User: The target is a bacterial RapZ C-terminal domain-containing protein.

Target sequence: MEIIKNGTGRLRVTLFSFGFKHGHPEADLVWDVRFLPNPYWVPALKEYSGLEQEVARYVLDNEAGQEFLRLVEPLVQFTLNHHHRAKREMIRLAIGCTGGRHRSVAVTEFLGRALARRDYCVEVFHRDIDKR

Starting binder: DEEEDEDLEDLVDDFFMDLENMKRVAERRAREDGDNELAKKLLALISIVRSRVKEYKREGERDKAREFIEEEGPTVVRLFMRLINQ

The predicted pose of the binder on its target:
Amino acid sequence: MEIIKNGTGRLRVTLFSFGFKHGHPEADLVWDVRFLPNPYWVPALKEYSGLEQEVARYVLDNEAGQEFLRLVEPLVQFTLNHHHRAKREMIRLAIGCTGGRHRSVAVTEFLGRALARRDYCVEVFHRDIDKR
Amino acid sequence: DEEEDEDLEDLVDDFFMDLENMKRVAERRAREDGDNELAKKLLALISIVRSRVKEYKREGERDKAREFIEEEGPTVVRLFMRLINQ
């Protein structure tokens, strides 16, 4: 879990993954990424999570994955910038797939790294990564 | 049970989205590579698998639908991986 820094007047961002089968999250923004390739059907990947590089590549290194990341990253940055300007203190972003172990985890990790490079105070966690 | 029914519907929705994504890639490869036989095989398999899942659902055979998806999903993906690694 990344360090949250509110003392600088920065917007606190909670970014987390979840599985729809384990219940909808409490979040300000929810993004359903079940349209991405599902590693569940790949025996070599099924038992790992979206934290593994090979799973993340399967989910994201394809036409749909790359286009999604290209579109969502600037949209999230725009959204966060404007909430920050409006003096919002915290916002919760949730990324969901069916089980919350593969696709949502991979996307959450990517966005977390992208936002950290932008000097946001980002907390990242994976709600359902150890659930079956 | 209602929770189990929702779980099956999520599985089917995920599976059908994966099939559609693989179908689009296979169709593109068939156009680009002329008569790509592996792409043709994959398209035929996707059509058969989709139809069988729909039939099981229509007949109320929920356990059979789940078992079929879990058995055939890896087979479809294995053929797909062969196609994209040509």

All structures and outcomes here are computed predictions, not measurements.

What does V12A+F16L+F68Y do to the binder?

Reply: Predicted binding is reduced relative to the start. None of these residues has a steady target contact beforehand, and the mutant cannot be placed reliably. The changes may disturb packing between the binder's own helices.

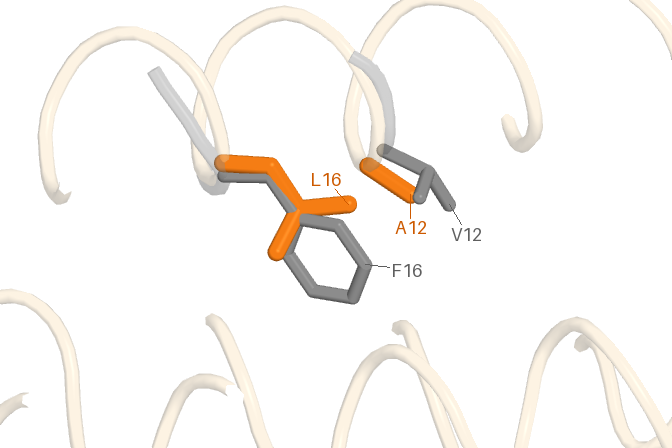
V12A and F16L, with old side chains gray and new ones orange; target residues, blue in other close-ups, are too distant to appear. Here and below, any dashes link polar atoms that lie close in one sampled model; only those that persist from model to model count as bonds in the text.

User: What about F15I+M17W+M81Y?

Reply: It ranks lower than the start. In the binder's first helix, Phe15 originally rests against target Trp41, and Met17 against target Arg34 and Phe35. Met81, in the third helix, grazes target Tyr58. Reshaping these side chains may spoil the fit, but there is no dependable pose to show how.

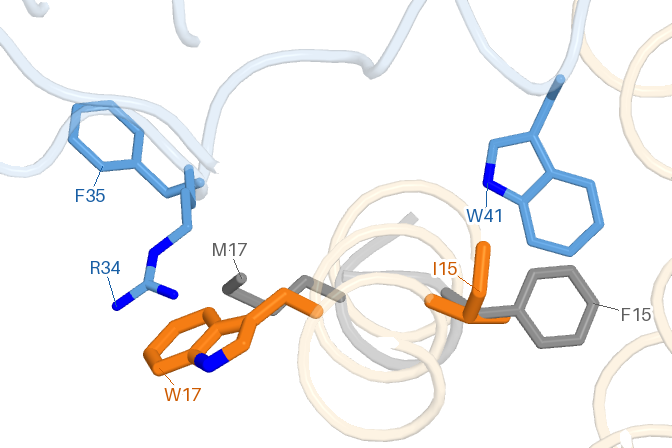
M17W and F15I beside target Arg34, Phe35 and Trp41.

User: And D10E+F15Y+R28L?

Reply: The calculation disfavors it, so the start remains the running best. Besides altering binder Phe15, it affects salt bridges from binder Asp10 to target Arg34 and from binder Arg28 to target Glu63. Leucine cannot keep the latter, though the mutant's placement is uncertain and no change can be singled out.

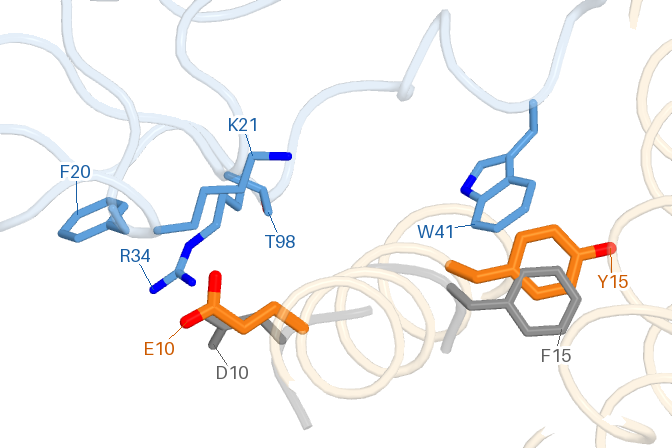
D10E and F15Y with target Phe20, Lys21, Arg34, Trp41 and Thr98.

User: How does D10V+N21M fare?

Reply: Predicted binding is improved, making this the running best. Binder position 10 trades its salt bridge for packing against target Thr98. Position 21 gives up a hydrogen bond to the backbone of target Phe35 and lies against target Pro37, while binder Met81 settles onto target Tyr58. Nonpolar contact may suit these spots, though the two changes are not separated.

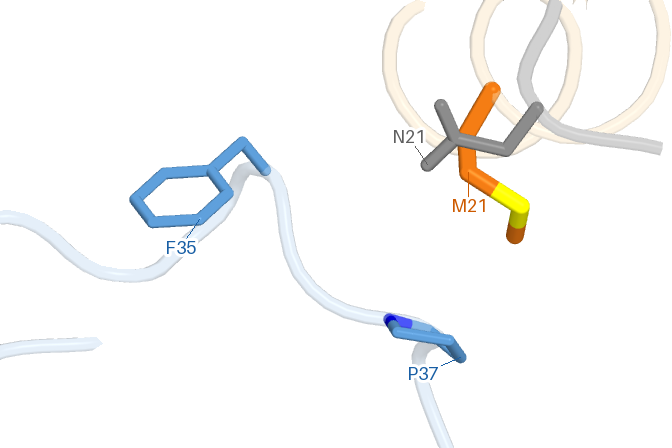
N21M near target Phe35 and Pro37.

User: What happens with L11V?

Reply: Predicted affinity rises, and the change is kept. Binder Leu11 touches target Trp41, whereas the shorter valine has no steady partner. Elsewhere, binder Val77 gains contact with target Val42, so trimming the first helix may let the third sit better.

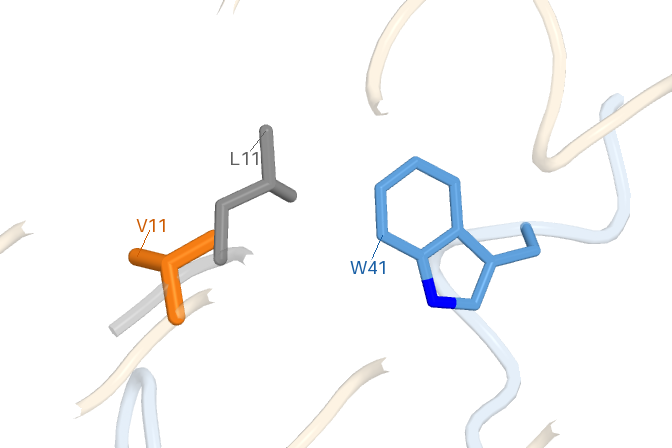
L11V beside target Trp41.

User: And R66H?

Reply: Predicted binding is essentially unchanged, so the running best keeps Arg66. Neither side chain at this third-helix position steadily engages the target. The contact between binder Val77 and target Val42 disappears at no evident cost.

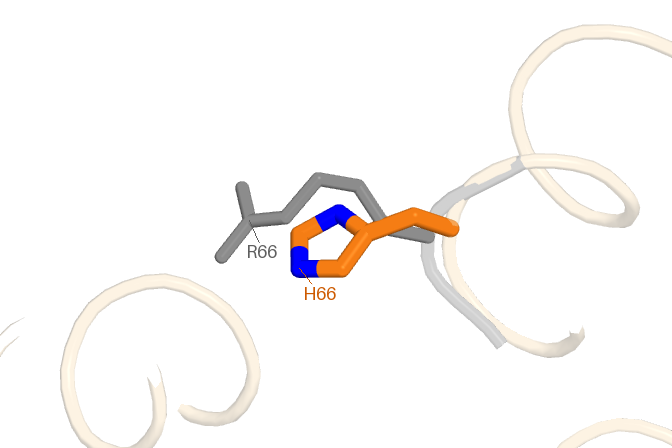
R66H, with no target residue near enough to draw.

User: What does D7K+R50A+M81Q do?

Reply: It ranks far lower and is dropped. Binder Lys7 lies against target Lys21, which Asp7 only brushes, and position 50 in the second helix stays out of contact. Binder Gln81 largely loses methionine's packing with target Tyr58. Binder Asp18 also lets go of target Asn38 while gaining a hydrogen bond to target Trp41. A polar amide may suit the tyrosine ring poorly, but that change is not isolated.

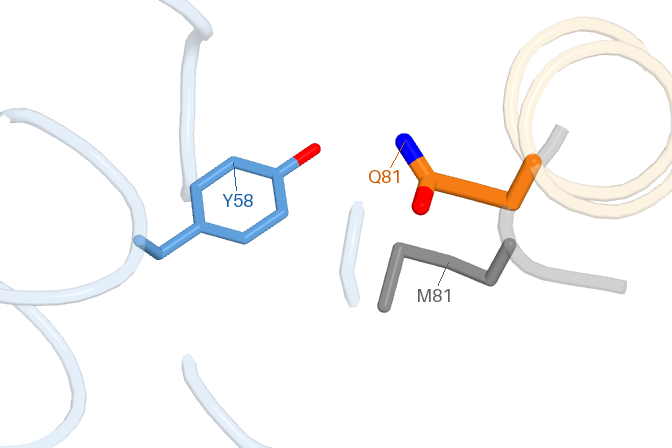
M81Q next to target Tyr58.

User: How about D14Q+R28N+F80I?

Reply: Predicted affinity falls sharply, and no reliable pose emerges. In the running best, binder Asp14 hydrogen-bonds to target Asn38 and Thr98 and pairs with target Arg103, while binder Arg28 pairs with target Glu63. Neutral amides cannot form those salt bridges, a plausible cause. Binder Phe80 only skims target Tyr58, and its share is unknown.

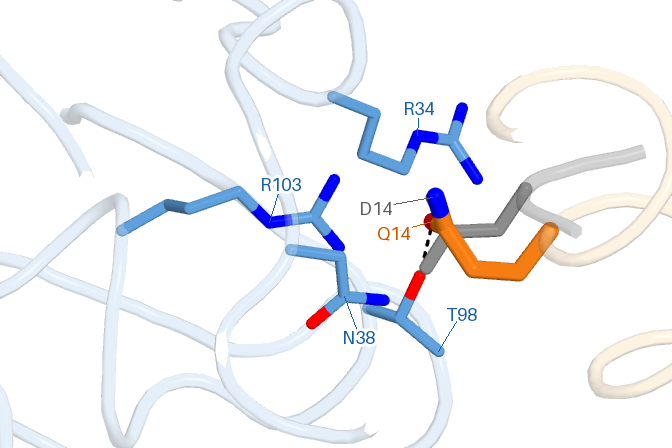
D14Q among target Arg34, Asn38, Thr98 and Arg103.

User: What comes of E9R+A26G+V77A?

Reply: This mutant ranks higher and becomes the running best. Binder positions 9 and 26 have no steady target contact before or after, and binder Ala77 meets target Trp41 and Val42 just as valine does. The contacts do not explain the gain.

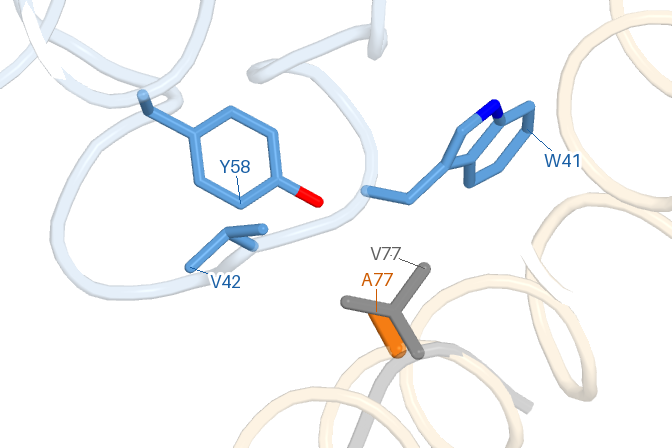
V77A with target Trp41, Val42 and Tyr58.

User: And M21F+G73M+M81V?

Reply: It ranks about level and is not adopted. Binder Phe21 keeps target Pro37 and adds target Asn62, while Met73 reaches target Trp41, which glycine hardly meets. Val81 shifts to target Val42, leaving target Tyr58 to binder Ile84. However, binder Phe15 and Pro74 lose the tryptophan, so gains and losses may cancel.

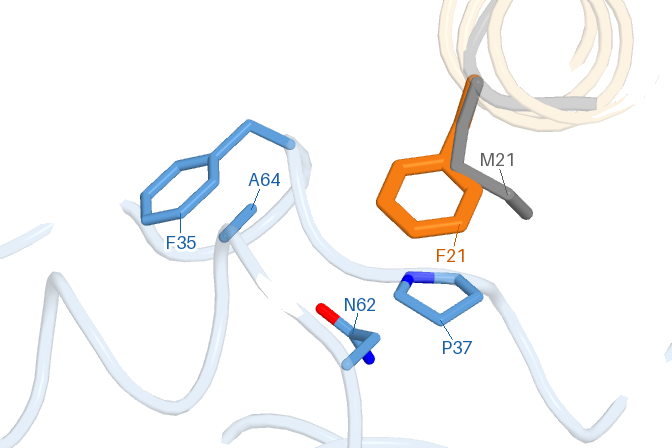
M21F near target Phe35, Pro37, Asn62 and Ala64.

User: What about M17F+R28H?

Reply: The pair is predicted to impair binding greatly. Binder Phe17 retains methionine's contacts with target Arg34 and Phe35, but the shorter, mostly neutral His28 loses the salt bridge to target Glu63. Binder Glu70 and Pro74 also slip off target Trp41 as binder Asp18 engages it. Either the lost charge pair or a shift caused by the new ring at 17 could be responsible.

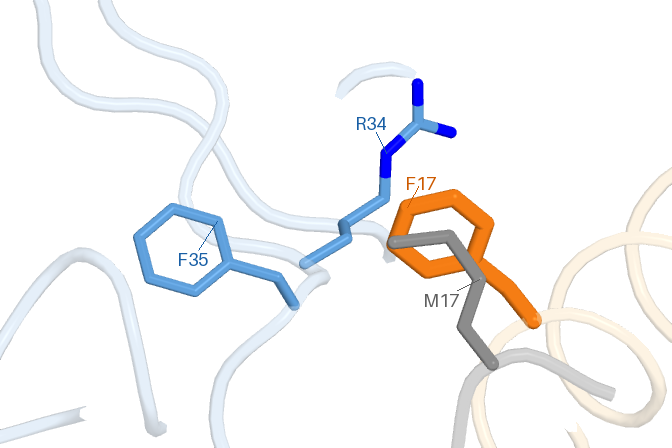
M17F beside target Arg34 and Phe35.

User: How does F15L do?

Reply: Predicted binding is sharply reduced. Binder Phe15 lies against target Trp41, and with leucine the complex has no trustworthy arrangement. Since this change comes alone, it suggests that hydrophobicity is not enough here and that the ring's size or flat shape matters.

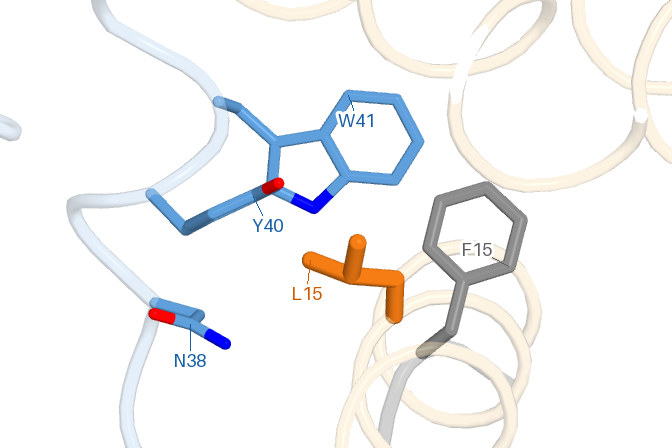
F15L with target Asn38, Tyr40 and Trp41.

User: And E70I?

Reply: It ranks lower. Binder Glu70, in the third helix, hydrogen-bonds to target Tyr40 and leans against both that ring and target Trp41. Isoleucine keeps only a glancing touch on the tryptophan. The site seems to need glutamate's reach and polar tip.

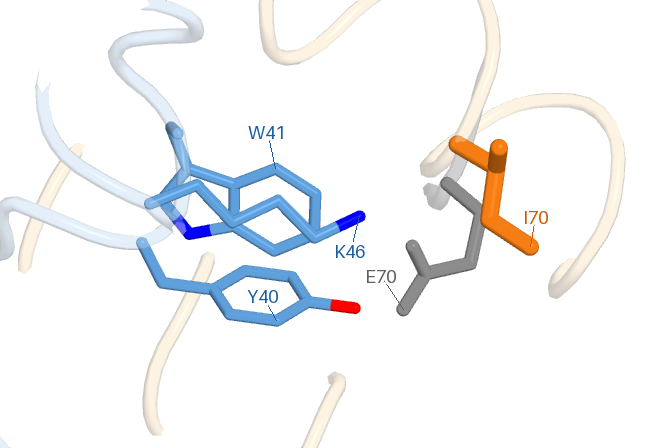
E70I near target Tyr40, Trp41 and Lys46.

User: What does F15M+P74F give?

Reply: It is strongly disfavored by the calculation. Both binder positions still touch target Trp41, and Met15 adds target Tyr40, but binder Glu70 stops packing against either ring and binder Asp18 rearranges its hydrogen bonds. Losing the ring at 15 may matter, as with leucine, or the bulk at 74 may displace Glu70.

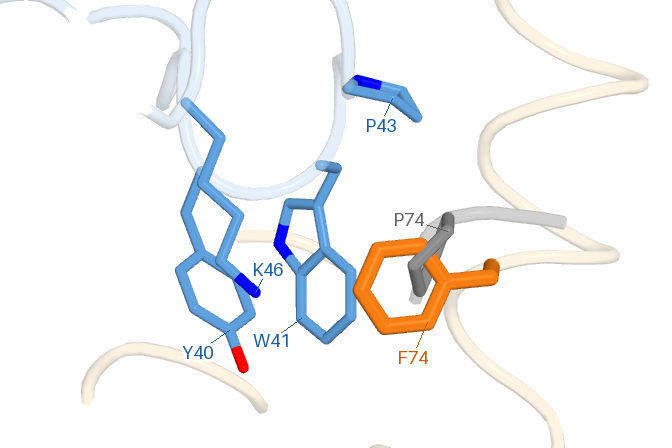
P74F with target Tyr40, Trp41, Pro43 and Lys46.

User: How about D7K+M22F+R66H?

Reply: Predicted affinity rises, and all three changes are carried forward. Binder Lys7 meets target Lys21, where Asp7 has no steady contact. Phe22, like methionine, only grazes target Tyr58, and His66 remains unengaged. Binder Val10 gains target Phe20 and Lys21, and binder Asp14 switches its salt bridge from target Arg103 to Arg34, while some hydrogen bonding to target Asn38 is lost. Lys7 may drive this shift, although its earlier appearance with R50A+M81Q shows that it guarantees no gain.

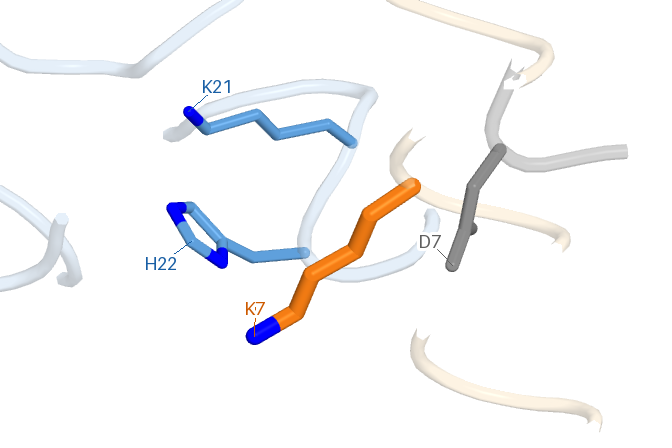
D7K near target Lys21 and His22, with the old binder laid onto the new pose.

User: What happens with D18T+G73I+M81V?

Reply: It ranks far lower, with no credible pose. In the running best, binder Asp18 hydrogen-bonds to target Asn38 and Trp41 and forms a salt bridge with target Arg103, a charge pair that neutral threonine cannot make. That loss may explain the drop, though added bulk at binder position 73, near the tryptophan, or losing binder Met81's reach to target Tyr58 could also contribute.

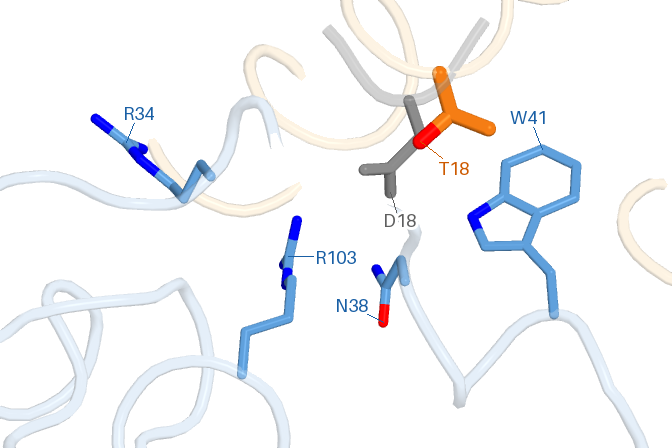
D18T among target Arg34, Asn38, Trp41 and Arg103.

User: And K7L?

Reply: Predicted binding is greatly reduced, so the running best keeps Lys7. Leucine still touches target Lys21, but binder Val10 loses that residue. Binder Asp14 returns from target Arg34 to Arg103 and Asn38, and binder Asp18 loses its hydrogen bond to target Asn38. Lysine's length or charge may support the arrangement of this stretch of helix in a way that simple nonpolar contact cannot.

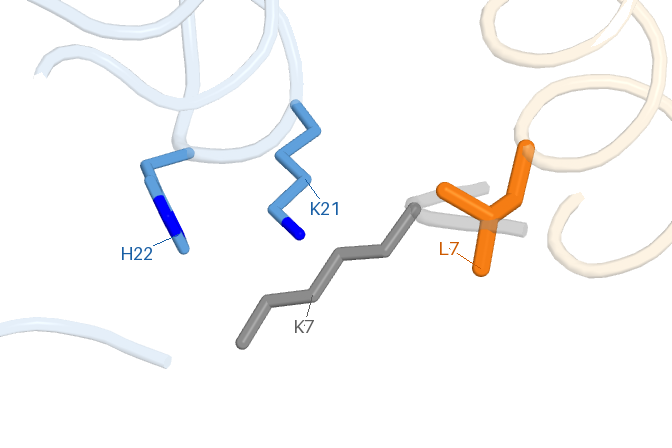
K7L beside target Lys21 and His22.

User: What is the overall best, and what does this target want?

Reply: The best design carries D7K+E9R+D10V+L11V+N21M+M22F+A26G+R66H+V77A and ranks far above the start.

Final binder: DEEEDEKLRVVVDDFFMDLEMFKRVGERRAREDGDNELAKKLLALISIVRSRVKEYKREGERDKAHEFIEEEGPTVARLFMRLINQ

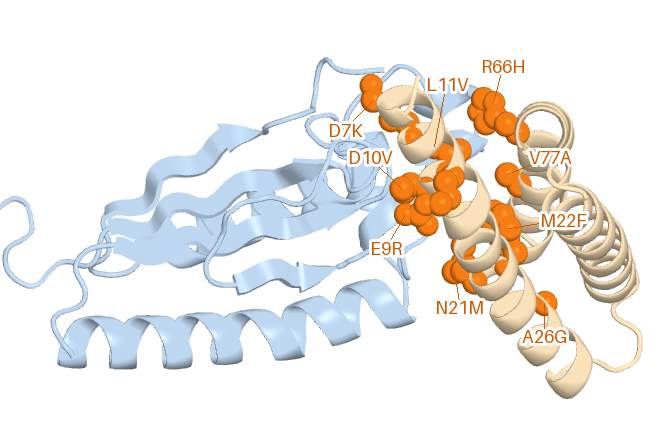
The whole final complex, target pale blue and binder pale orange, with side chains that differ from the start as orange spheres.

The predictions favor surrounding target Trp41 with phenylalanine at binder position 15, supported by Ile69, Pro74 and a small Ala77, while Glu70 hydrogen-bonds to target Tyr40. They favor aspartates at 14 and 18 facing target Arg34, Asn38, Thr98 and Arg103, and arginine at 28 opposite target Glu63. Binder Lys7 and Val10 cover target Lys21, methionines at 17 and 21 meet target Arg34 and Pro37, and Phe80 and Met81 cover target Tyr58.

Single changes argue against leucine at 7 or 15 and isoleucine at 70. Neutralizing 14, 18 or 28, adding aromatic rings at 17 or 74, and making 81 polar are also disfavored, though only as parts of combined changes.